Swaps in an antibody Fv against RBM26

The target is human RNA-binding protein 26 (RBM26), in this sequence: TKLELRKVPPELNNISKLNEHFSRFGTLVNLQVAYNGDPEGALIQFATYEEAKKAISSTEAVLNNRFIKVYWHRE

The starting binder is an antibody Fv: VH: QVQLQESGAGLVKPSETLSLTCGVAGGSFSTYYWSWIRQPPGKGLEWIGEIYHSGSTSYNPSLKSRVTISVDTSKSQFSLKLSSVTAADTAVYYCARSPFYSYWDTGWFDYWGQGTLVTVSS VL: DIQMTQSPSILSASVGDRVTITCRASQSIVSNLAWYQQKPGKAPTLVIYDASSLESGVPSRFSGTESGTEFTLTISSLQPDDFATYYCQQYDRFPMTFGQGTKLEIK

Here is the predicted structure of the unmutated complex.
């Protein structure tokens, strides 16, 4: 249910911007900026796997920036 | 095989708007990013910006206040407008294609147009 | 912005020579680097992508390597067709940026 973002420009790596983009795919239950000490990293957690799958499968560029990368989070 | 061709006026007066169109033939217009790149005479290459078929754009911050890139998917064309030009905007302008694949870092330019010289002169 | 610095600016060499051109990124770009060849009056053409992958149709005498933020283009045995200007380009982050170029001239 968790997705990890990388290469998020610092000016876009904030709760407001990330919520604005990702809430259209489902209900967000956790959102962390600067994840794991990376100022360009973020963690996005959806309520369900299907919502997370919808988000990672989207062809729409995250925050209109195609270099932002989305991965499944490995715990 | 994909072919790109730039067209537009080769002479533009200072303070006016430079306007170019790139026609794309022989391939899918979707699933690629389409860029404008320029090269002043005797100098290096500068990326101007790109557009996706959805209309989504990214611009070089050095030019973004003056640049508009647009797309017409029905004609397989994309265009560049650069406003308020000066002599510094004299360059050969290229259109170019970047592939896009999920899970891969892409952004090289695999196909280029032949380039068109635009001179800014009074 | 990521600055790409090429060296040398001009390289004089003879047919048959092994030549190397370097490109240094101002920060990590992983392997997101391409090399282009440009002949006078022509558009650039892709030589290497992903730092080391040879584009289809490019002679095998061309190769690319990387170490940290330093990237190298090597031509193992220079041919007459190889005299041109070479550019590196990063595509890790916007804006995409090019090195200033290396002109490879006949000695």
């Amino acid at each position: 249910t968790k997705l990890e973002l990388r290469k998020v420009p610092p000016e876009l790596n904030n709760i407001s911007k990330l919520n604005e983009h990702f809430s259209r795919f489902g209900t967000l239950v956790n959102l962390q900026v600067a994840y794991n000490g990376d100022p360009e990293g973020a963690l996005i957690q959806f309520a369900t796997y299907e919502e997370a799958k919808k988000a990672i499968s989207s062809t729409e560029a995250v925050l209109n920036n195609r270099f932002i990368k989305v991965y499944w989070h490995r715990e | 095989q994909v072919q790109l061709q730039e067209s537009g006026a080769g002479l533009v007066k200072p303070s006016e708007t430079l306007s170019l169109t790139c026609g794309v033939a022989g391939g899918s217009f979707s699933t690629y990013y389409w860029s404008w790149i320029r090269q002043p005479p005797g100098k290096g290459l500068e990326w101007i910006g790109e557009i996706y078929h959805s209309g989504s754009t990214s611009y070089n911050p050095s030019l973004k206040s003056r640049v508009t890139i647009s797309v017409d998917t029905s004609k397989s064309q994309f265009s560049l407008k650069l406003s308020s030009v000066t002599a510094a905007d004299t360059a050969v302008y290229y259109c170019a294609r970047s592939p896009f694949y999920s899970y891969w870092d892409t952004g090289w330019f695999d196909y280029w147009g032949q380039g068109t010289l635009v001179t800014v002169s009074s | 912005d990521i600055q790409m610095t090429q060296s040398p600016s001009i390289l004089s060499a003879s047919v048959g020579d092994r030549v190397t051109i370097t490109c240094r990124a101002s920060q990590s770009i992983v392997s997101n680097l391409a090399w282009y060849q440009q002949k006078p009056g022509k558009a650039p053409t892709l030589v290497i992508y992903d730092a080391s992958s040879l584009e289809s149709g490019v002679p095998s005498r061309f190769s690319g390597t990387e170490s940290g933020t330093e990237f190298t283009l090597t031509i193992s045995s220079l041919q007459p067709d190889d005299f041109a200007t070479y550019y590196c380009q990063q595509y890790d982050r916007f804006p995409m940026t090019f090195g200033q170029g290396t002109k490879l001239e006949i000695k």

Numbering runs sequentially along each chain shown and follows no antibody scheme. Binder residues are marked heavy or light, and all others belong to the target. The structures and binding effects described here are inferred by computation, and none has been measured.

The site centres on the target loop from S58 to I68, with strand residues R6, K69, V70 and Y71, helix residues H21, A55 and I56, and loop residues K7 and E40. At the start, heavy Y33 lies against target R66 while heavy E50 forms a salt bridge with it. Light F94 and light M96 meet target F67. Further salt bridges join light D92 to K7, light R93 to E40 and heavy D105 to K69.

Each candidate carries one swap and is compared with the parent sequence, meaning the best design so far.

1. True or false: light N32W would cost the binder some of its predicted binding. False; it gains a great deal in the model and becomes the parent sequence. In CDR-L1, the asparagine only grazes target K7, whereas the tryptophan rests against K69. A broad ring probably suits the long hydrocarbon stem of that lysine. Elsewhere, heavy Y52 and heavy F100 engage T59 and heavy S98 hydrogen-bonds to R66, while heavy D105 loses its salt bridge and light F94 leaves R66. The benefit may therefore extend beyond the ring itself.

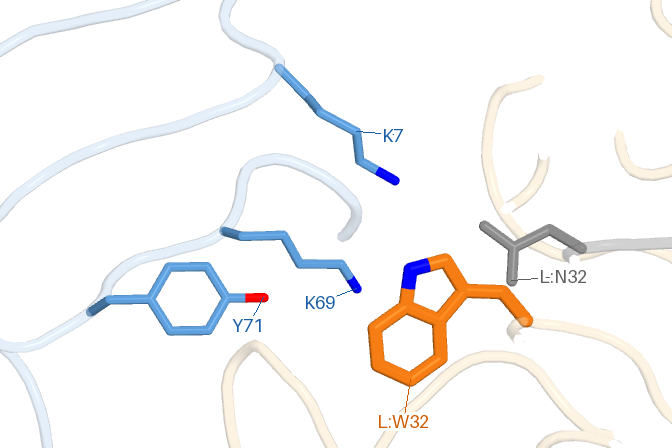
Light N32W beside target K7, K69 and Y71, with the old side chain in gray, the new one in orange and target residues in blue. Here and below, any dashes link polar atoms that lie close in one sampled model; some don't hold up in repeat predictions, and the text doesn't count them.

2. How does the heavy Y33D candidate bind compared with the parent sequence? It is predicted to bind far more weakly and is dropped. The CDR-H1 tyrosine lies against target R66, but with aspartate the complex has no reliable pose, so new contacts cannot be assigned. Although an acid might seem a natural partner for arginine, this short one apparently cannot replace an aromatic face.

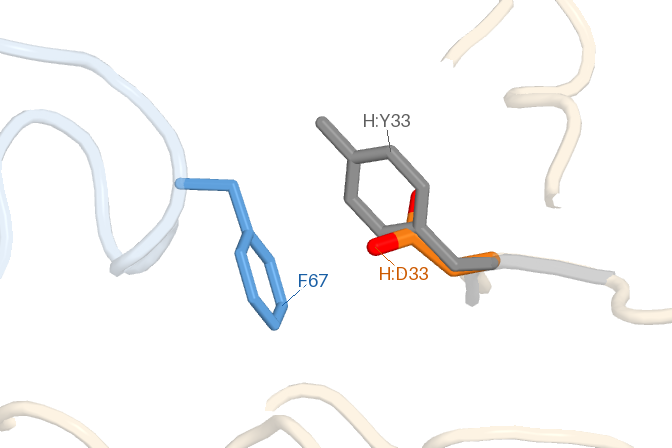
Heavy Y33D with target F67, showing the old binder laid onto the new pose.

3. Would light F94K be considered an affinity-maturing swap? No, it sharply erodes predicted affinity, and the parent sequence stands. The CDR-L3 phenylalanine covers target N65 and F67. Lysine still reaches F67 and hydrogen-bonds to the N64 backbone, but gives up N65. Light D92 also loses its backbone hydrogen bond to K7, while heavy W104 gains contact with V70 and Y71. The new contacts seem a poor exchange for a ring here.

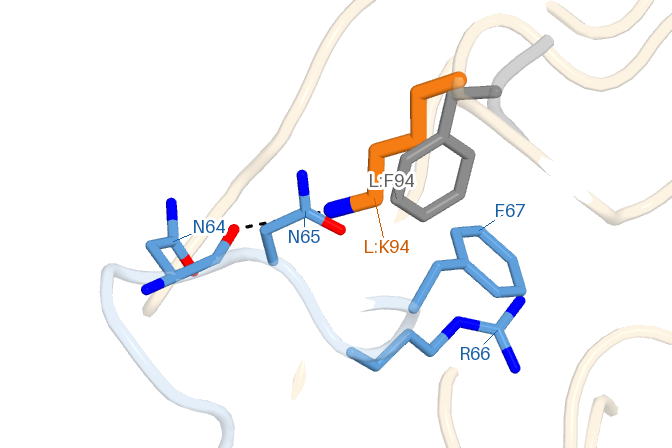
Light F94K with target N64, N65, R66 and F67.

4. How does light F94Y stack up against the parent sequence on binding? It comes out slightly ahead in the prediction and is carried forward. Tyrosine sits against target N65 and F67 just as phenylalanine does. Taken with the lysine result, this suggests a preference for an aromatic side chain, though the contacts do not explain the small edge from the hydroxyl.

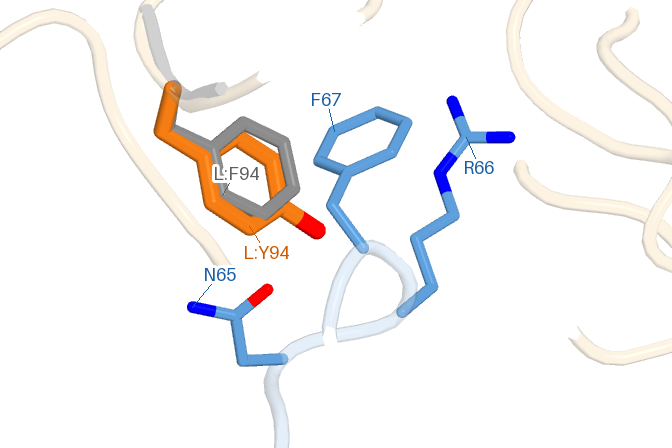
Light F94Y with target N65, R66 and F67.

5. True or false: heavy S58N would cost the binder some binding. True, much predicted binding is lost, so serine stays. This CDR-H2 serine only brushes target N64, and asparagine adds a hydrogen bond to that residue's backbone. However, heavy F100 loses T59, and heavy Y103 loses both I56 and its hydrogen bond to the E60 backbone. These CDR-H3 losses may outweigh the added bond and the new contacts of heavy Y52 and heavy Y101.

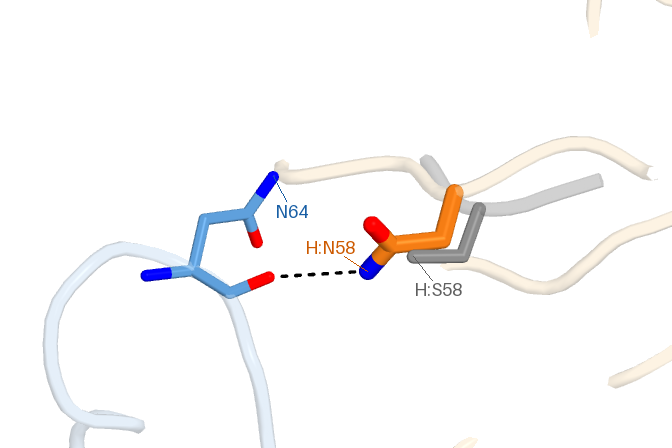
Heavy S58N with target N64.

6. How does the light V30M candidate bind relative to the parent sequence? It is expected to bind about as well and is not adopted. Neither valine nor methionine makes a lasting target contact from this CDR-L1 position, so a longer nonpolar chain seems to offer nothing. Heavy T31 loses its contact with T59 at no evident cost.

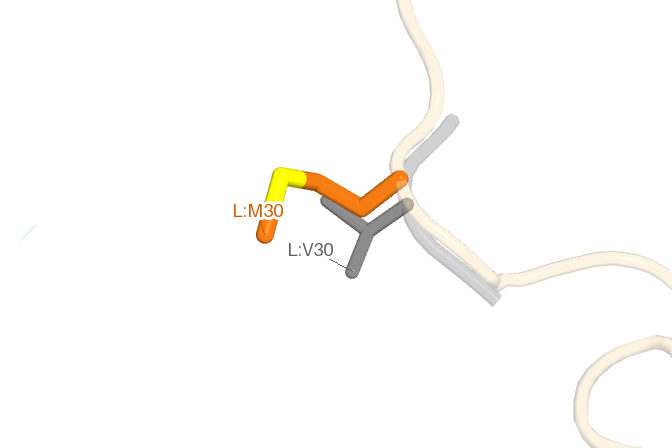
Light V30M, with no target residue near enough to be drawn.

7. Would light V30D count as affinity-maturing? Yes, it improves predicted affinity and joins the parent sequence. Where valine has no steady partner, aspartate forms a salt bridge with target K7. Since methionine makes little difference here, the negative charge is the likely cause. Heavy W104 also gains contact with Y71. The improvement comes even though light D92 loses its backbone hydrogen bond to K7 and the positive light R93 now lies near that lysine.

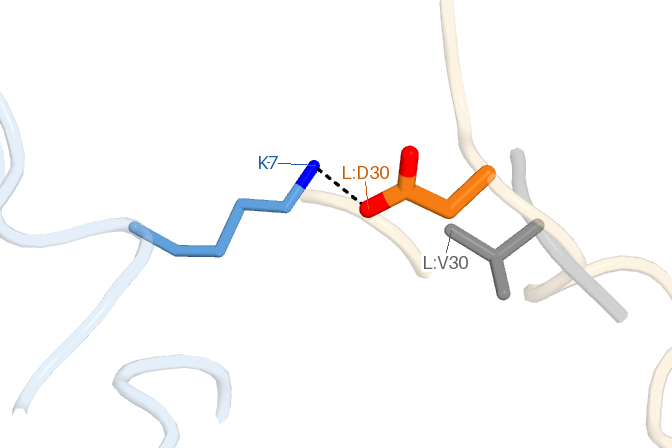
Light V30D with target K7.

8. Where does heavy T57F stand against the parent sequence on binding? It is roughly level in the model, and threonine is kept. Both residues hydrogen-bond to target N64 through their CDR-H2 backbone, which probably explains why the side chain matters little. A new backbone hydrogen bond from heavy P99 to R66 brings no clear benefit.

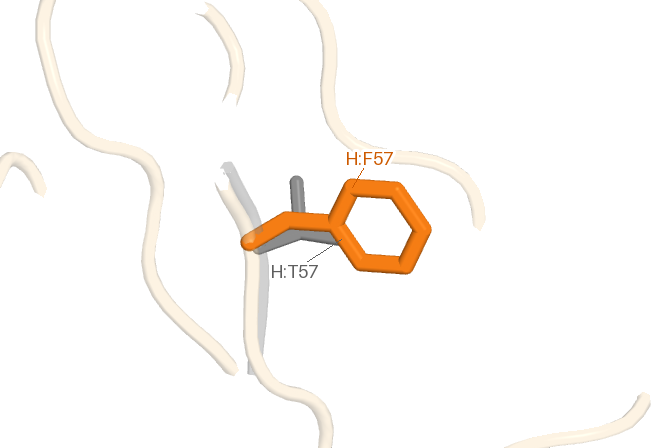
Heavy T57F, with no target residue close enough to be shown.

9. True or false: heavy W104N would give up some binding. False; predicted binding is retained, though the parent sequence is unchanged. The CDR-H3 tryptophan touches target I56 and Y71. Asparagine keeps Y71, lets go of I56 and hydrogen-bonds to the V70 backbone. Next door, heavy Y103 trades its packing against K69 for contacts with H21, S58 and A61. These gains may offset the loss of the large ring.

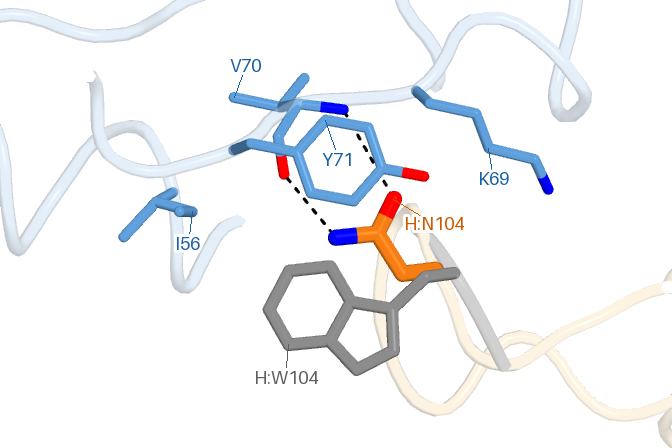
Heavy W104N with target I56, K69, V70 and Y71.

10. How does the heavy W104A candidate bind compared with the parent sequence? Its computed binding is much the same, and it is not taken forward. Even alanine reaches target Y71, although the tryptophan's contact with I56 is gone. Heavy Y103 gains S58 and A61, while heavy F100 loses E60 and R66. Bulk appears dispensable at this position.

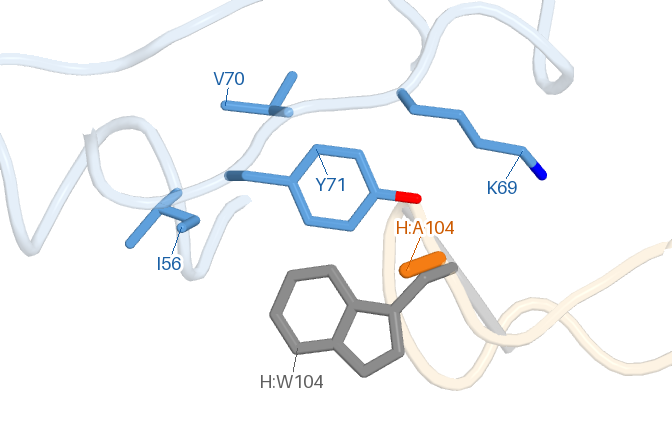
Heavy W104A with target I56, K69, V70 and Y71.

11. Would heavy W104T be considered an affinity-maturing swap? Yes, it raises predicted affinity slightly and enters the parent sequence. Threonine keeps target Y71 and exchanges I56 for K69, while heavy Y103 gains A61. A compact, branched side chain may fit this strand a little better. Neither asparagine nor alanine makes the K69 contact, but the margin is too small for a firm rule.

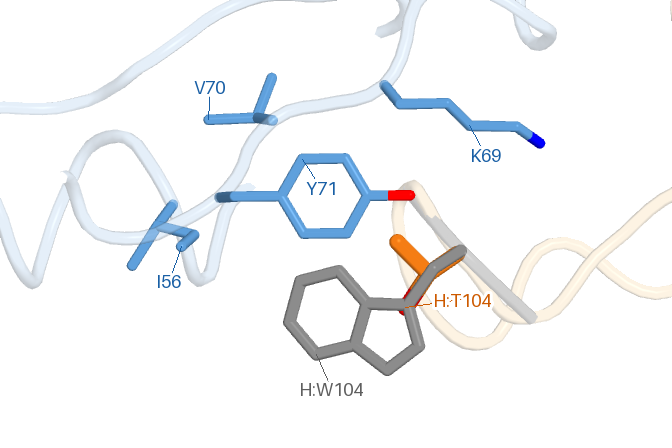
Heavy W104T with target I56, K69, V70 and Y71.

12. How does heavy T57Y measure up to the parent sequence on binding? The two are about even in the prediction, so threonine remains. The backbone hydrogen bond to target N64 persists, and no other contact changes. Like phenylalanine, tyrosine apparently finds no use for its ring here.

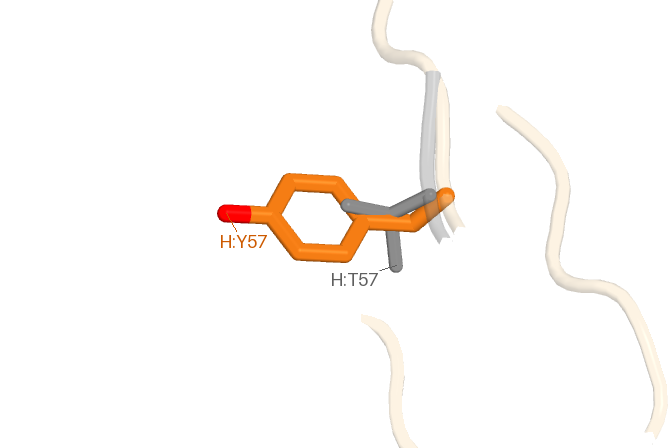
Heavy T57Y, with no target residue within drawing range.

13. True or false: light W32Q would cost the binder some binding. True, predicted binding falls, and tryptophan is kept. Glutamine only skims target K69, against which the ring lies closely. Heavy Y103 also loses its backbone hydrogen bond to K69, and easing the like-charge approach between light R93 and K7 does not make up the difference. With both asparagine and glutamine behind tryptophan, a broad nonpolar surface seems to matter here.

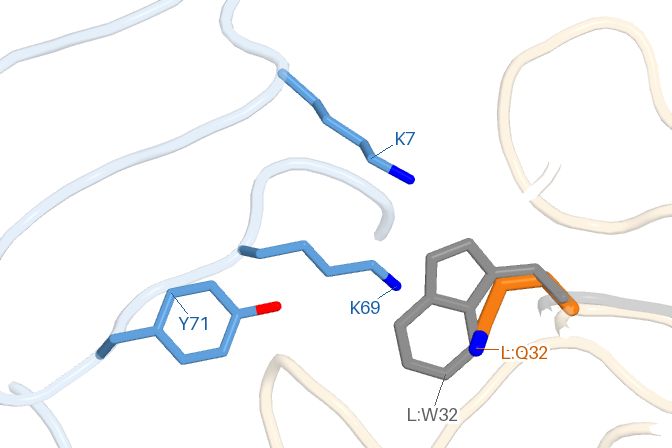
Light W32Q with target K7, K69 and Y71.

14. How does the light M96L candidate bind next to the parent sequence? It is modelled to bind about equally, and methionine stays. Both side chains rest against target F67 from CDR-L3, suggesting that either medium-sized hydrophobic residue can serve that ring.

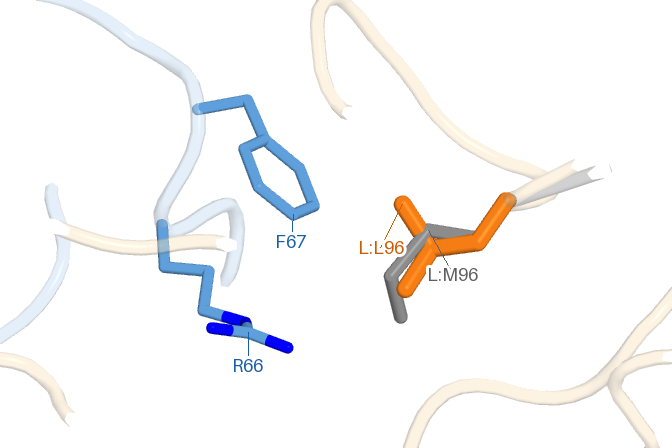
Light M96L with target R66 and F67.

The best design overall is candidate 11, which combines light V30D, light N32W, light F94Y and heavy W104T. It is predicted to bind far better than the start, and its interface is modelled with confidence.

Its sequence is: VH: QVQLQESGAGLVKPSETLSLTCGVAGGSFSTYYWSWIRQPPGKGLEWIGEIYHSGSTSYNPSLKSRVTISVDTSKSQFSLKLSSVTAADTAVYYCARSPFYSYTDTGWFDYWGQGTLVTVSS VL: DIQMTQSPSILSASVGDRVTITCRASQSIDSWLAWYQQKPGKAPTLVIYDASSLESGVPSRFSGTESGTEFTLTISSLQPDDFATYYCQQYDRYPMTFGQGTKLEIK

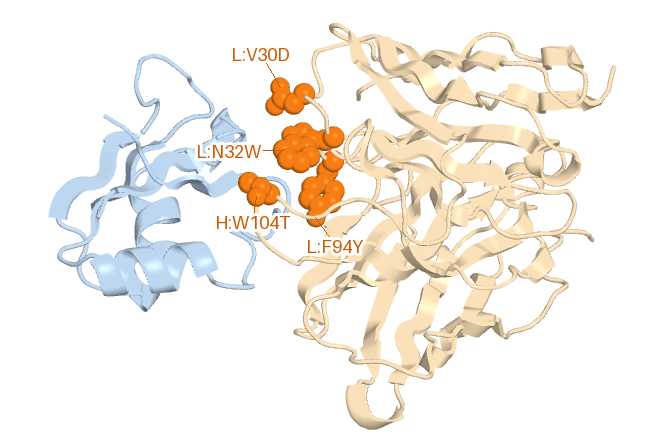
The whole final complex, with the target in pale blue, the binder in pale orange and side chains that differ from the start as orange spheres.

Against RBM26, the predictions favor aromatic side chains at three positions: light W32 against K69, heavy Y33 against R66, and light Y94 against N65 and F67, where phenylalanine is nearly as good. They also favor negative charge near K7, supplied by light D30 alongside light D92.

In the final model, heavy E50, heavy S98 and heavy T106 give R66 polar partners, while heavy F100 and heavy Y103 spread over the surface around E60 and A61. No swap tests these residues directly. Heavy position 104 tolerates a range of sizes, with a slight preference for threonine. Heavy 57 accepts threonine or a ring, and light 96 accepts methionine or leucine.

The predictions argue against aspartate at heavy 33, lysine at light 94, an amide at light 32 and asparagine in place of heavy S58. They favor keeping the rings that cover R66, F67 and K69, and adding charge where it displaces no useful packing.